User: How does this minibinder sit on its target, an acyl-CoA thioesterase from a Chitinophagaceae bacterium?

Target: MPSKKHSGKEPAISATIKTEVVCPNDTNPMDLLKGGRLVEWMDIAAAVCAQTHAGTIAVTASINRVDFFEAVKIGAIVTMHANITRSFTTSMEIQVKAYARTVAEGKNFLVSEAYFTFVALDSYGKKTKVMAVLPRGKEEKKQYEAALIRRAKIQVAE

Starting design: RRRIELYIPSDSIPGVLLDESADAEFLSKLAELDFSDLEDPGEERIYTIEVNGREIRVRARRRR

Co-folded model of the target and the binder:
């Protein structure tokens, strides 16, 4: 007890992976994955991550800075990695990285990165407090600090 | 690398997305957006998604 004065959850506990295959109904007329569809897939992965951390239903409060690096073709395999960076009082920031590969290629390449804000709700639909994030590794600590900066920039940019 | 930045402000979403049915409707409409024709460096476009009478703005920009 004295050595553990504040409770928190490590990001790894809620880390989430989602895999999708780009099908014809996911694409535009050029057979490329629609950006909005990719964001939907990323949001779903983020929601699972957020709900796992909070232990409650969580809903999307904002979608902040989605970067699309590469076009994704029909038939590609897309893997999303969702990780919590930081919680605030009732909200959580979830980082999602999306990687793509073809069936023939063995190595994924980064195609999108995004930051989602989720809010935890109790059984009455009211905002509820979430457990603090306890970053352990170097990257987790970097993301924990960066999350505060991203939050400030969003409020300035509106 | 060619980047498209997407930003959806939190003040557009909060009241709508604290309702699970509205969240599902938002995601369904979001999923239909296509940014691939944002070709010119610095080009910006604003898309509007309506959920429960509220407008949610999706700002997409092609990086220079």
């Amino acid at each position: 007890m004295p050595s553990k004065k504040h409770s928190g959850k490590e990001p790894a506990i809620s880390a989430t992976i989602k895999t999708e295959v780009v099908c014809p109904n996911d694409t535009n007329p050029m057979d490329l994955l629609k950006g909005g569809r990719l964001v939907e897939w990323m949001d779903i992965a983020a929601a699972v991550c957020a709900q796992t951390h909070a232990g409650t239903i969580a809903v999307t409060a904002s979608i902040n800075r989605v970067d699309f690096f590469e076009a994704v073709k029909i038939g590609a395999i897309v893997t999303m990695h969702a990780n919590i960076t930081r919680s605030f009082t009732t909200s959580m920031e979830i980082q999602v990285k999306a990687y793509a590969r073809t069936v023939a290629e063995g190595k994924n390449f980064l195609v999108s990165e995004a930051y989602f804000t989720f809010v935890a709700l109790d059984s009455y639909g009211k905002k509820t407090k979430v457990m603090a994030v306890l970053p352990r590794g170097k990257e987790e600590k970097k993301q924990y600090e960066a999350a505060l900066i991203r939050r400030a920039k969003i409020q300035v940019a509106e | 690398r060619r980047r498209i930045e997407l930003y959806i402000p939190s003040d557009s979403i909060p009241g709508v997305l604290l309702d699970e049915s509205a969240d599902a409707e938002f995601l369904s409409k979001l999923a239909e957006l296509d940014f691939s024709d944002l070709e010119d460096p610095g080009e910006e476009r604003i898309y509007t998604i309506e959920v429960n009478g509220r407008e949610i703005r999706v700002r997409a920009r092609r990086r220079r």

Expert: All structures and outcomes here are computed predictions, untested by experiment. The binder's first strand and the loop after it run along a target strand, with I4, L6 and I8 making backbone hydrogen bonds to target F68, V66 and I63. Binder L27, L30 and A31 rest on the target helix around V39 and E40, and the following loop reaches target N28.

User: What does D34M/F35A do in that loop?

Expert: It scores far below the starting design, which remains the template. Binder D34 hydrogen-bonds to target N28 and lies against K34, while binder F35 covers target G35 and F68. The variant has no reliable pose. Losing the polar group, the ring or both could be responsible.

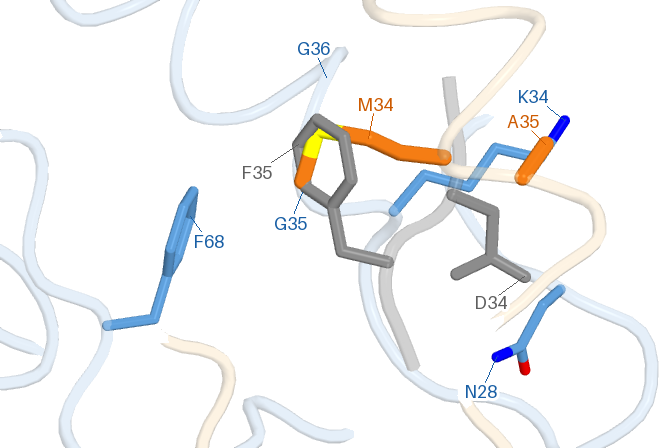
D34M/F35A near target N28, K34 and F68, with old side chains gray, new ones orange and target residues blue. Only one of the repeated predictions is pictured each time, with dashes for its possible hydrogen bonds; the text goes by what most predictions agree on, which may be fewer bonds.

User: And L6Y/E32D, in the first strand and helix?

Expert: It scores level with the template, which stays. The binder sits differently, though. Y6 touches target V48 instead of pairing with V66, and D32 lacks the salt bridges E32 makes to target K34 and R37. With the pose changed, this says little about tolerance at the original site.

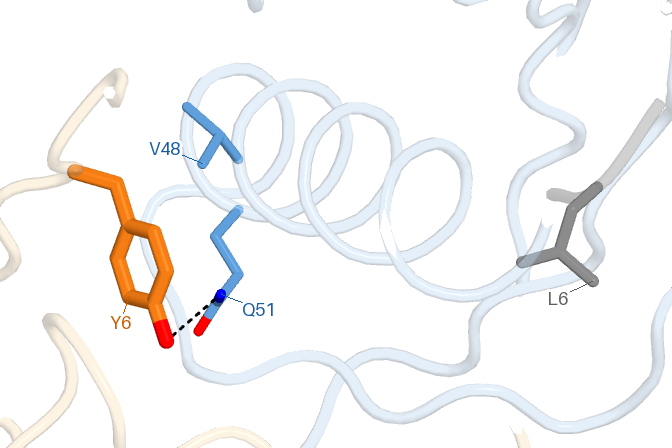
L6Y near target V48 and Q51, with the old binder laid onto the new pose.

User: How does P14V/D34G fare?

Expert: The predicted effect is strongly negative, and no dependable pose emerges. Binder P14 only grazes target A61, whereas D34 bonds to target N28. Glycine cannot supply that side-chain bond, and both edits may loosen their loops.

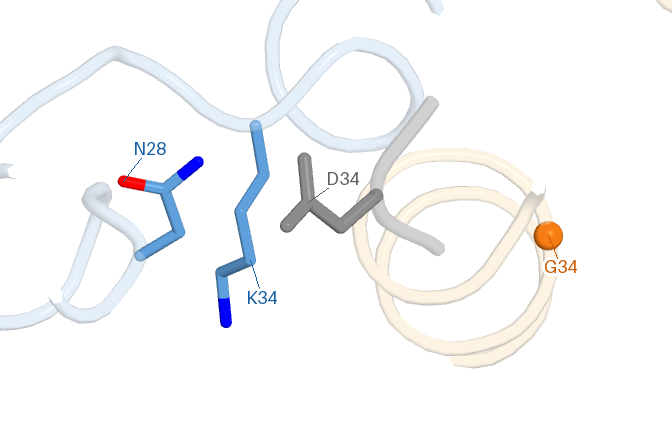
D34G beside target N28 and K34, overlaid on the earlier pose.

User: What about D23S/L33D?

Expert: It is predicted to bind much worse. Binder position 23 stays marginal, near target T60, and D33 keeps the backbone bond to target G36. However, binder S36 loses its hydrogen bond to target N28. Replacing leucine with a charged residue may unsettle this loop.

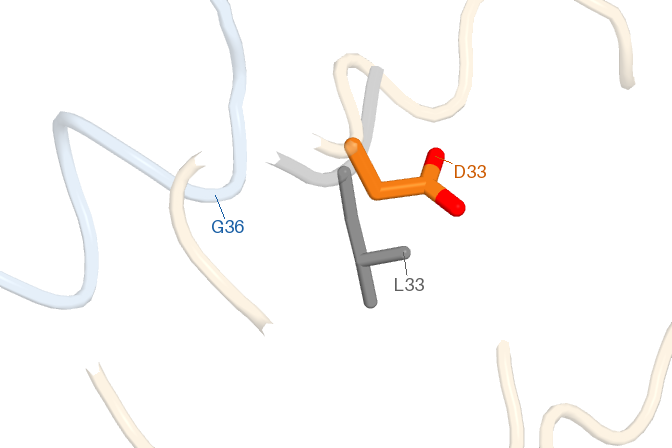
L33D beside target G36.

User: What happens with R1Q/F35R?

Expert: The modelled interaction gets far weaker, and the binder's placement becomes uncertain. In the template, R1 leans on target F69 and F35 on target G35 and F68. Both variants lacking F35 fare badly, suggesting that this nonpolar patch favors a ring, though neither isolates the edit.

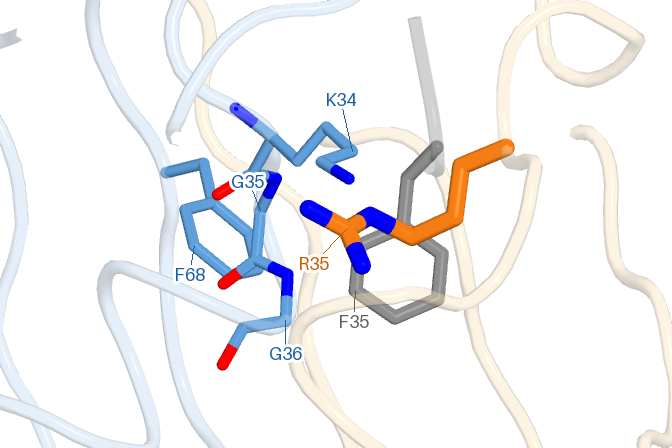
F35R near target G35 and F68, overlaid on the earlier pose.

User: Does R2Y/L17S change anything?

Expert: The predicted effect is neutral, so the template stands. Binder Y2 settles against target F68, which R2 only brushes. Meanwhile S17 gives up leucine's contact with target T60, binder R3 leaves target F69, and binder I13 leaves target S62. Gains and losses may cancel.

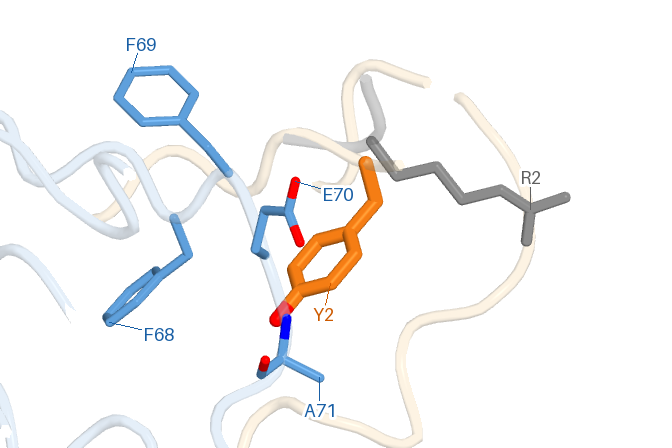
R2Y near target F68 and F69.

User: And R3S/E5Y, both in the first strand?

Expert: It scores about the same and is not kept. Binder S3 still touches target F69. Y5 lies against target R65 and removes the acid that sits close to target D67. Relieving that repulsion sounds helpful, but the pair shows no net benefit.

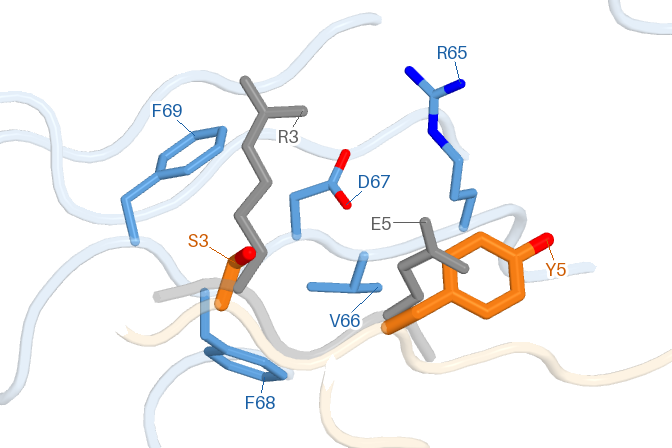
R3S/E5Y along target R65, D67 and F69.

User: How about Y7L/L33F?

Expert: This pair is predicted to diminish binding. Binder Y7 spans target N64, I154 and E158, while the smaller L7 rests on R65 instead. F33 retains the backbone bond to target G36. A new hydrogen bond from binder D23 to target T60 apparently cannot offset the lost tyrosine contacts or the bulkier loop residue.

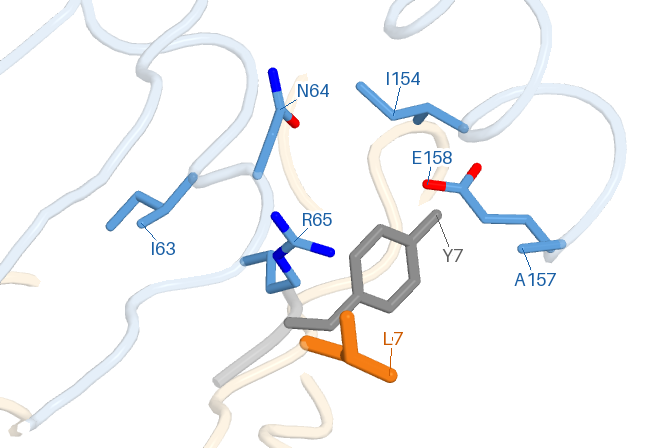
Y7L among target N64, R65, I154 and E158.

User: What comes of L18F/L30N?

Expert: It scores far below the template, without a trustworthy pose. Binder L18 only skims target V59 and L121, but L30 sits against target V39. Polar asparagine is probably a poor partner for valine, although the larger F18 could also interfere.

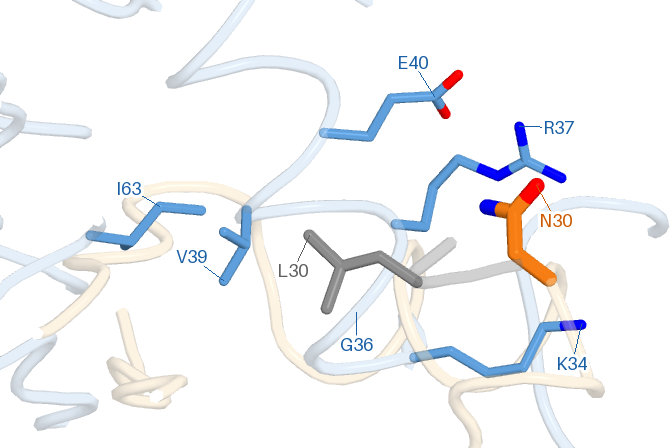
L30N near target V39 and I63, overlaid on the earlier pose.

User: And the loop edits L17F/L33V?

Expert: The modelled interaction gets weaker. Binder F17 touches target A61 as well as T60, V33 keeps the bond to target G36, and R3 gains a backbone bond to target F68. These contacts do not explain the decline. Every replacement of L33 so far accompanies a loss, so leucine may help shape the loop.

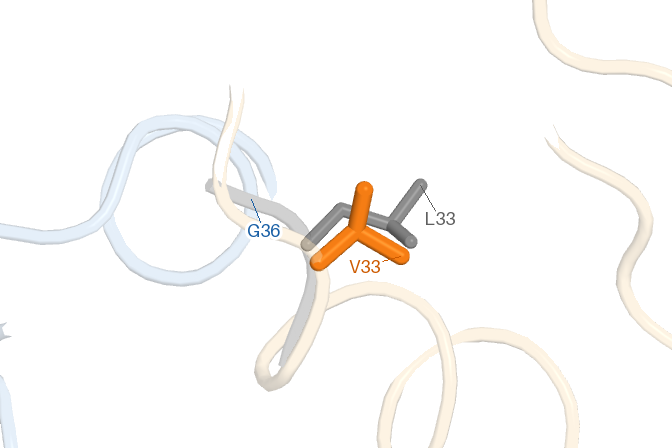
L33V beside target G36.

User: What does I13M/P14E do?

Expert: It is predicted to bind better and becomes the template. Binder I13 touches target A61 and S62, and the longer, flexible M13 reaches T60 too. E14 has no lasting target contact. Methionine's wider coverage is a plausible cause, but removing proline may also let the loop adjust.

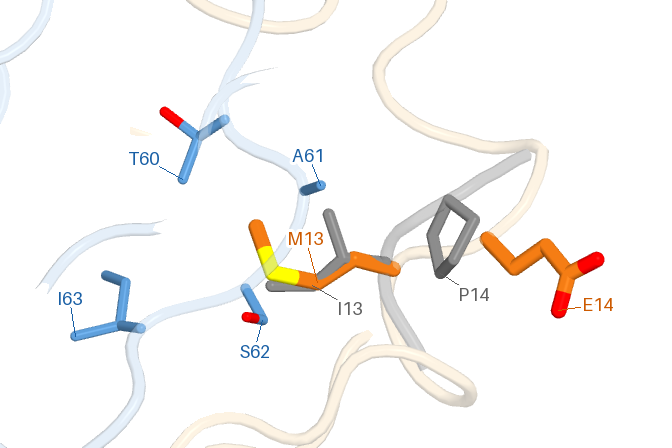
I13M/P14E near target T60, A61 and S62.

User: What about E5R/E20Q on that template?

Expert: The predicted effect is negative, so neither edit is kept. The pose shifts, placing binder R5 on target I57, whereas E5 sits by target R65 and D67. Q20 loses the contact E20 has with I57, binder Y7 leaves target N64, and M13 leaves target T60. The displacement may account for the loss.

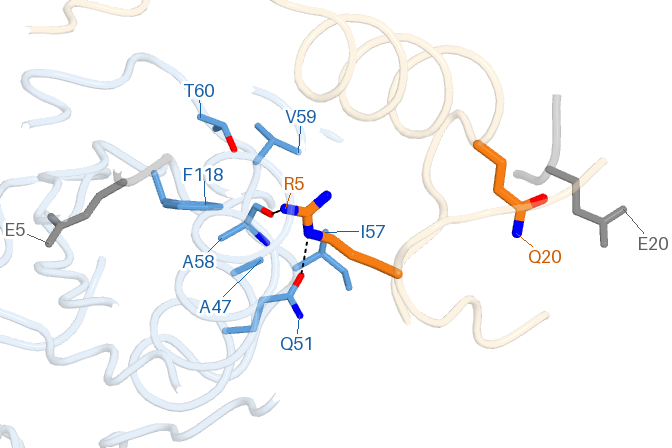
E5R/E20Q near target I57 and T60, with the old binder laid onto the new pose.

User: And R2T/E5R?

Expert: This combination is predicted to boost binding and is carried forward. Binder R5 forms a salt bridge with target D67, replacing an acid-to-acid approach, though it is itself near target R65. T2 still touches target D67 and F69, shedding both R2's bridge to D67 and its closeness to R65. Binder Y7 loses target N64. Position 5 may be the better place for the positive charge, but E5R's differing outcomes prevent crediting it alone.

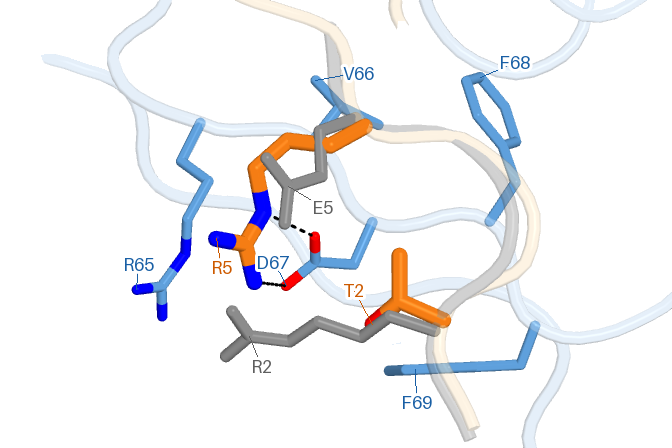
R2T/E5R along target R65, D67 and F69.

User: How does D19S/E20V fare, at the start of the helix?

Expert: It is predicted to bind far worse. Binder D19 and E20 only brush target V59 and I57. The variant adopts another pose, with V20 on target V48 and S19 just reaching Q51. Acids often stabilize the start of a helix, so the cost may arise within the binder.

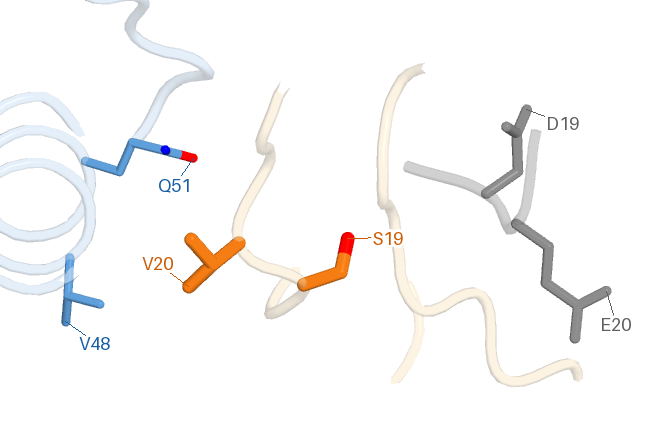
D19S/E20V near target V48 and Q51, with the old binder laid onto the new pose.

User: What about S10R/L27M?

Expert: The modelled interaction is essentially unchanged, and the template stays. Binder R10 trades serine's hydrogen bond to target E158 for contact with Q155, near the like-charged R151. M27 keeps target E40 and D43 and adds T60. Binder R3 and R64 also reach target E70, and D23 bonds to the backbone of target T60, all without net gain.

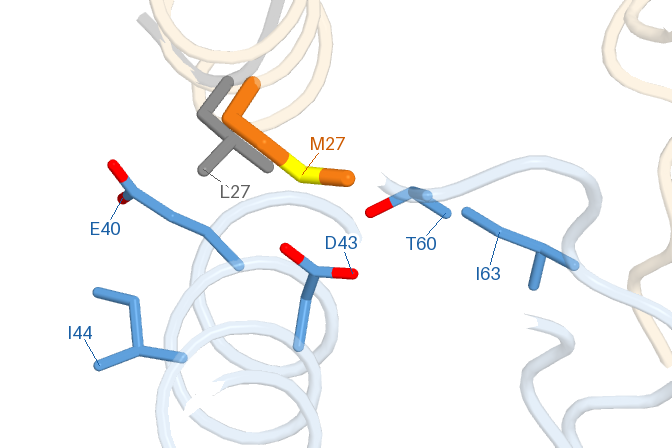
L27M near target E40, D43 and T60.

User: And R3H/I8F?

Expert: It scores on a par with the template and is set aside. Binder H3 and F8 still touch target F69 and I63, but both backbone bonds at these positions go. Binder M13 moves from target T60 and A61 to I63, and L30 gains target G36. The repacking may compensate for the lost bonds.

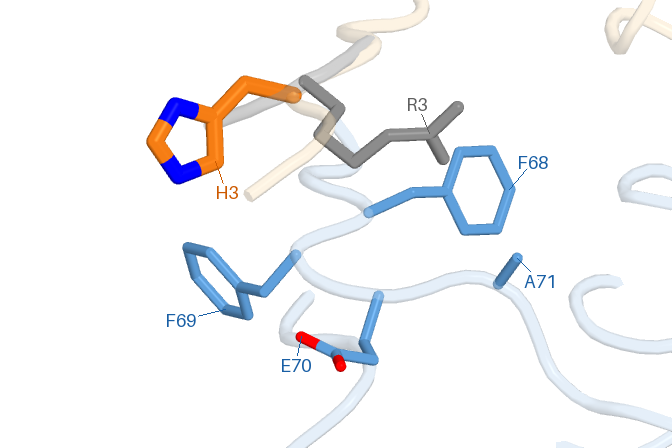
R3H near target F68 and F69.

User: What happens with I4S/L30H?

Expert: The predicted effect is heavily negative, leaving no convincing pose. Binder I4 pairs with and lies against target F68, and L30 covers target V39. Both edits put polar groups at nonpolar contacts. This echoes L30N, though either could be responsible.

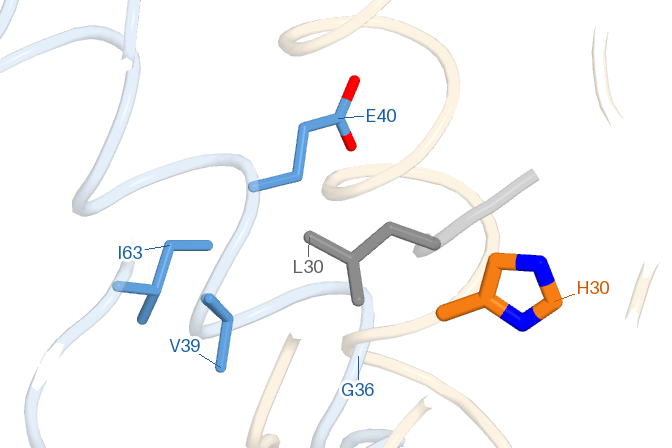
L30H near target V39 and I63, overlaid on the earlier pose.

User: How about M13A/R57K?

Expert: It scores far below the template. Binder A13 holds none of methionine's contacts with target T60, A61 and S62. The binder lies differently, with K57, on its third strand, making a backbone bond to target I63, whereas R57 has no stable contact. Since arginine to lysine is conservative, losing methionine seems the likelier cause.

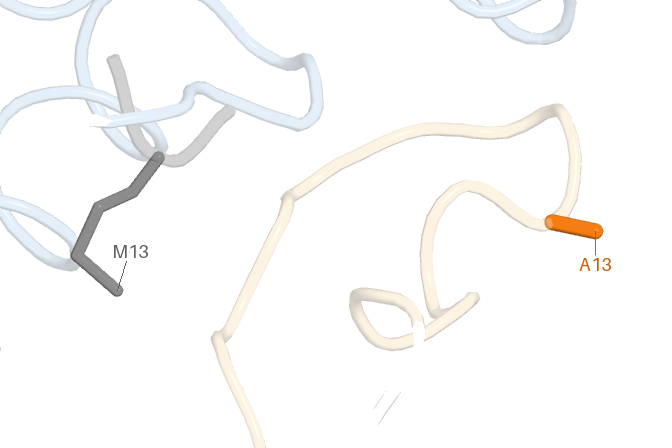
M13A, with the old binder laid onto the new pose and no target residue close enough to draw.

User: Which design is best overall, and what does this target want?

Expert: The best carries R2T/E5R/I13M/P14E and is predicted to bind far better than the start, with a confidently modelled interface.

Final design: RTRIRLYIPSDSMEGVLLDESADAEFLSKLAELDFSDLEDPGEERIYTIEVNGREIRVRARRRR

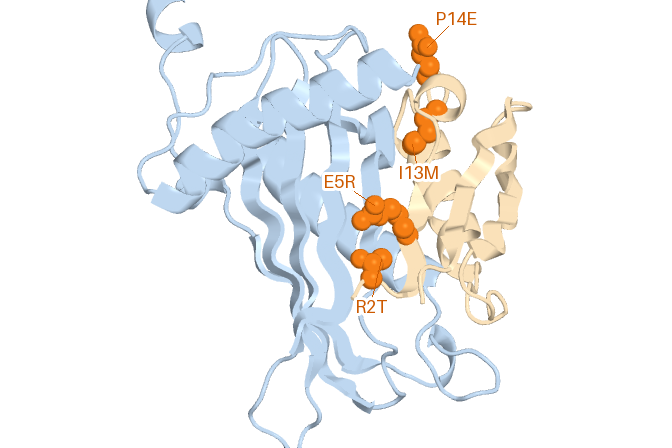
The final complex, with the target pale blue, the binder pale orange and side chains that differ from the start as orange spheres.

The predictions favor a binder that pairs its backbone with target I63, V66 and F68, using nonpolar side chains at binder positions 4, 6 and 8. They favor arginine at binder 5 facing target D67, together with threonine at 2, and a long nonpolar residue at 13 across target T60 to S62, alongside E14.

At the target helix and nearby loops, they favor binder L30 on target V39, leucine at binder 33, D34 and S36 bonding to target N28, and an aromatic ring at binder 35 over target G35 and F68. Binder positions 2 and 3 look more permissive.

Because the edits come in pairs, these preferences are inferences. The predictions argue against polar residues at binder 4 and 30, shrinking 7 or 13, replacing 33 to 35, and removing the acids at 19 and 20.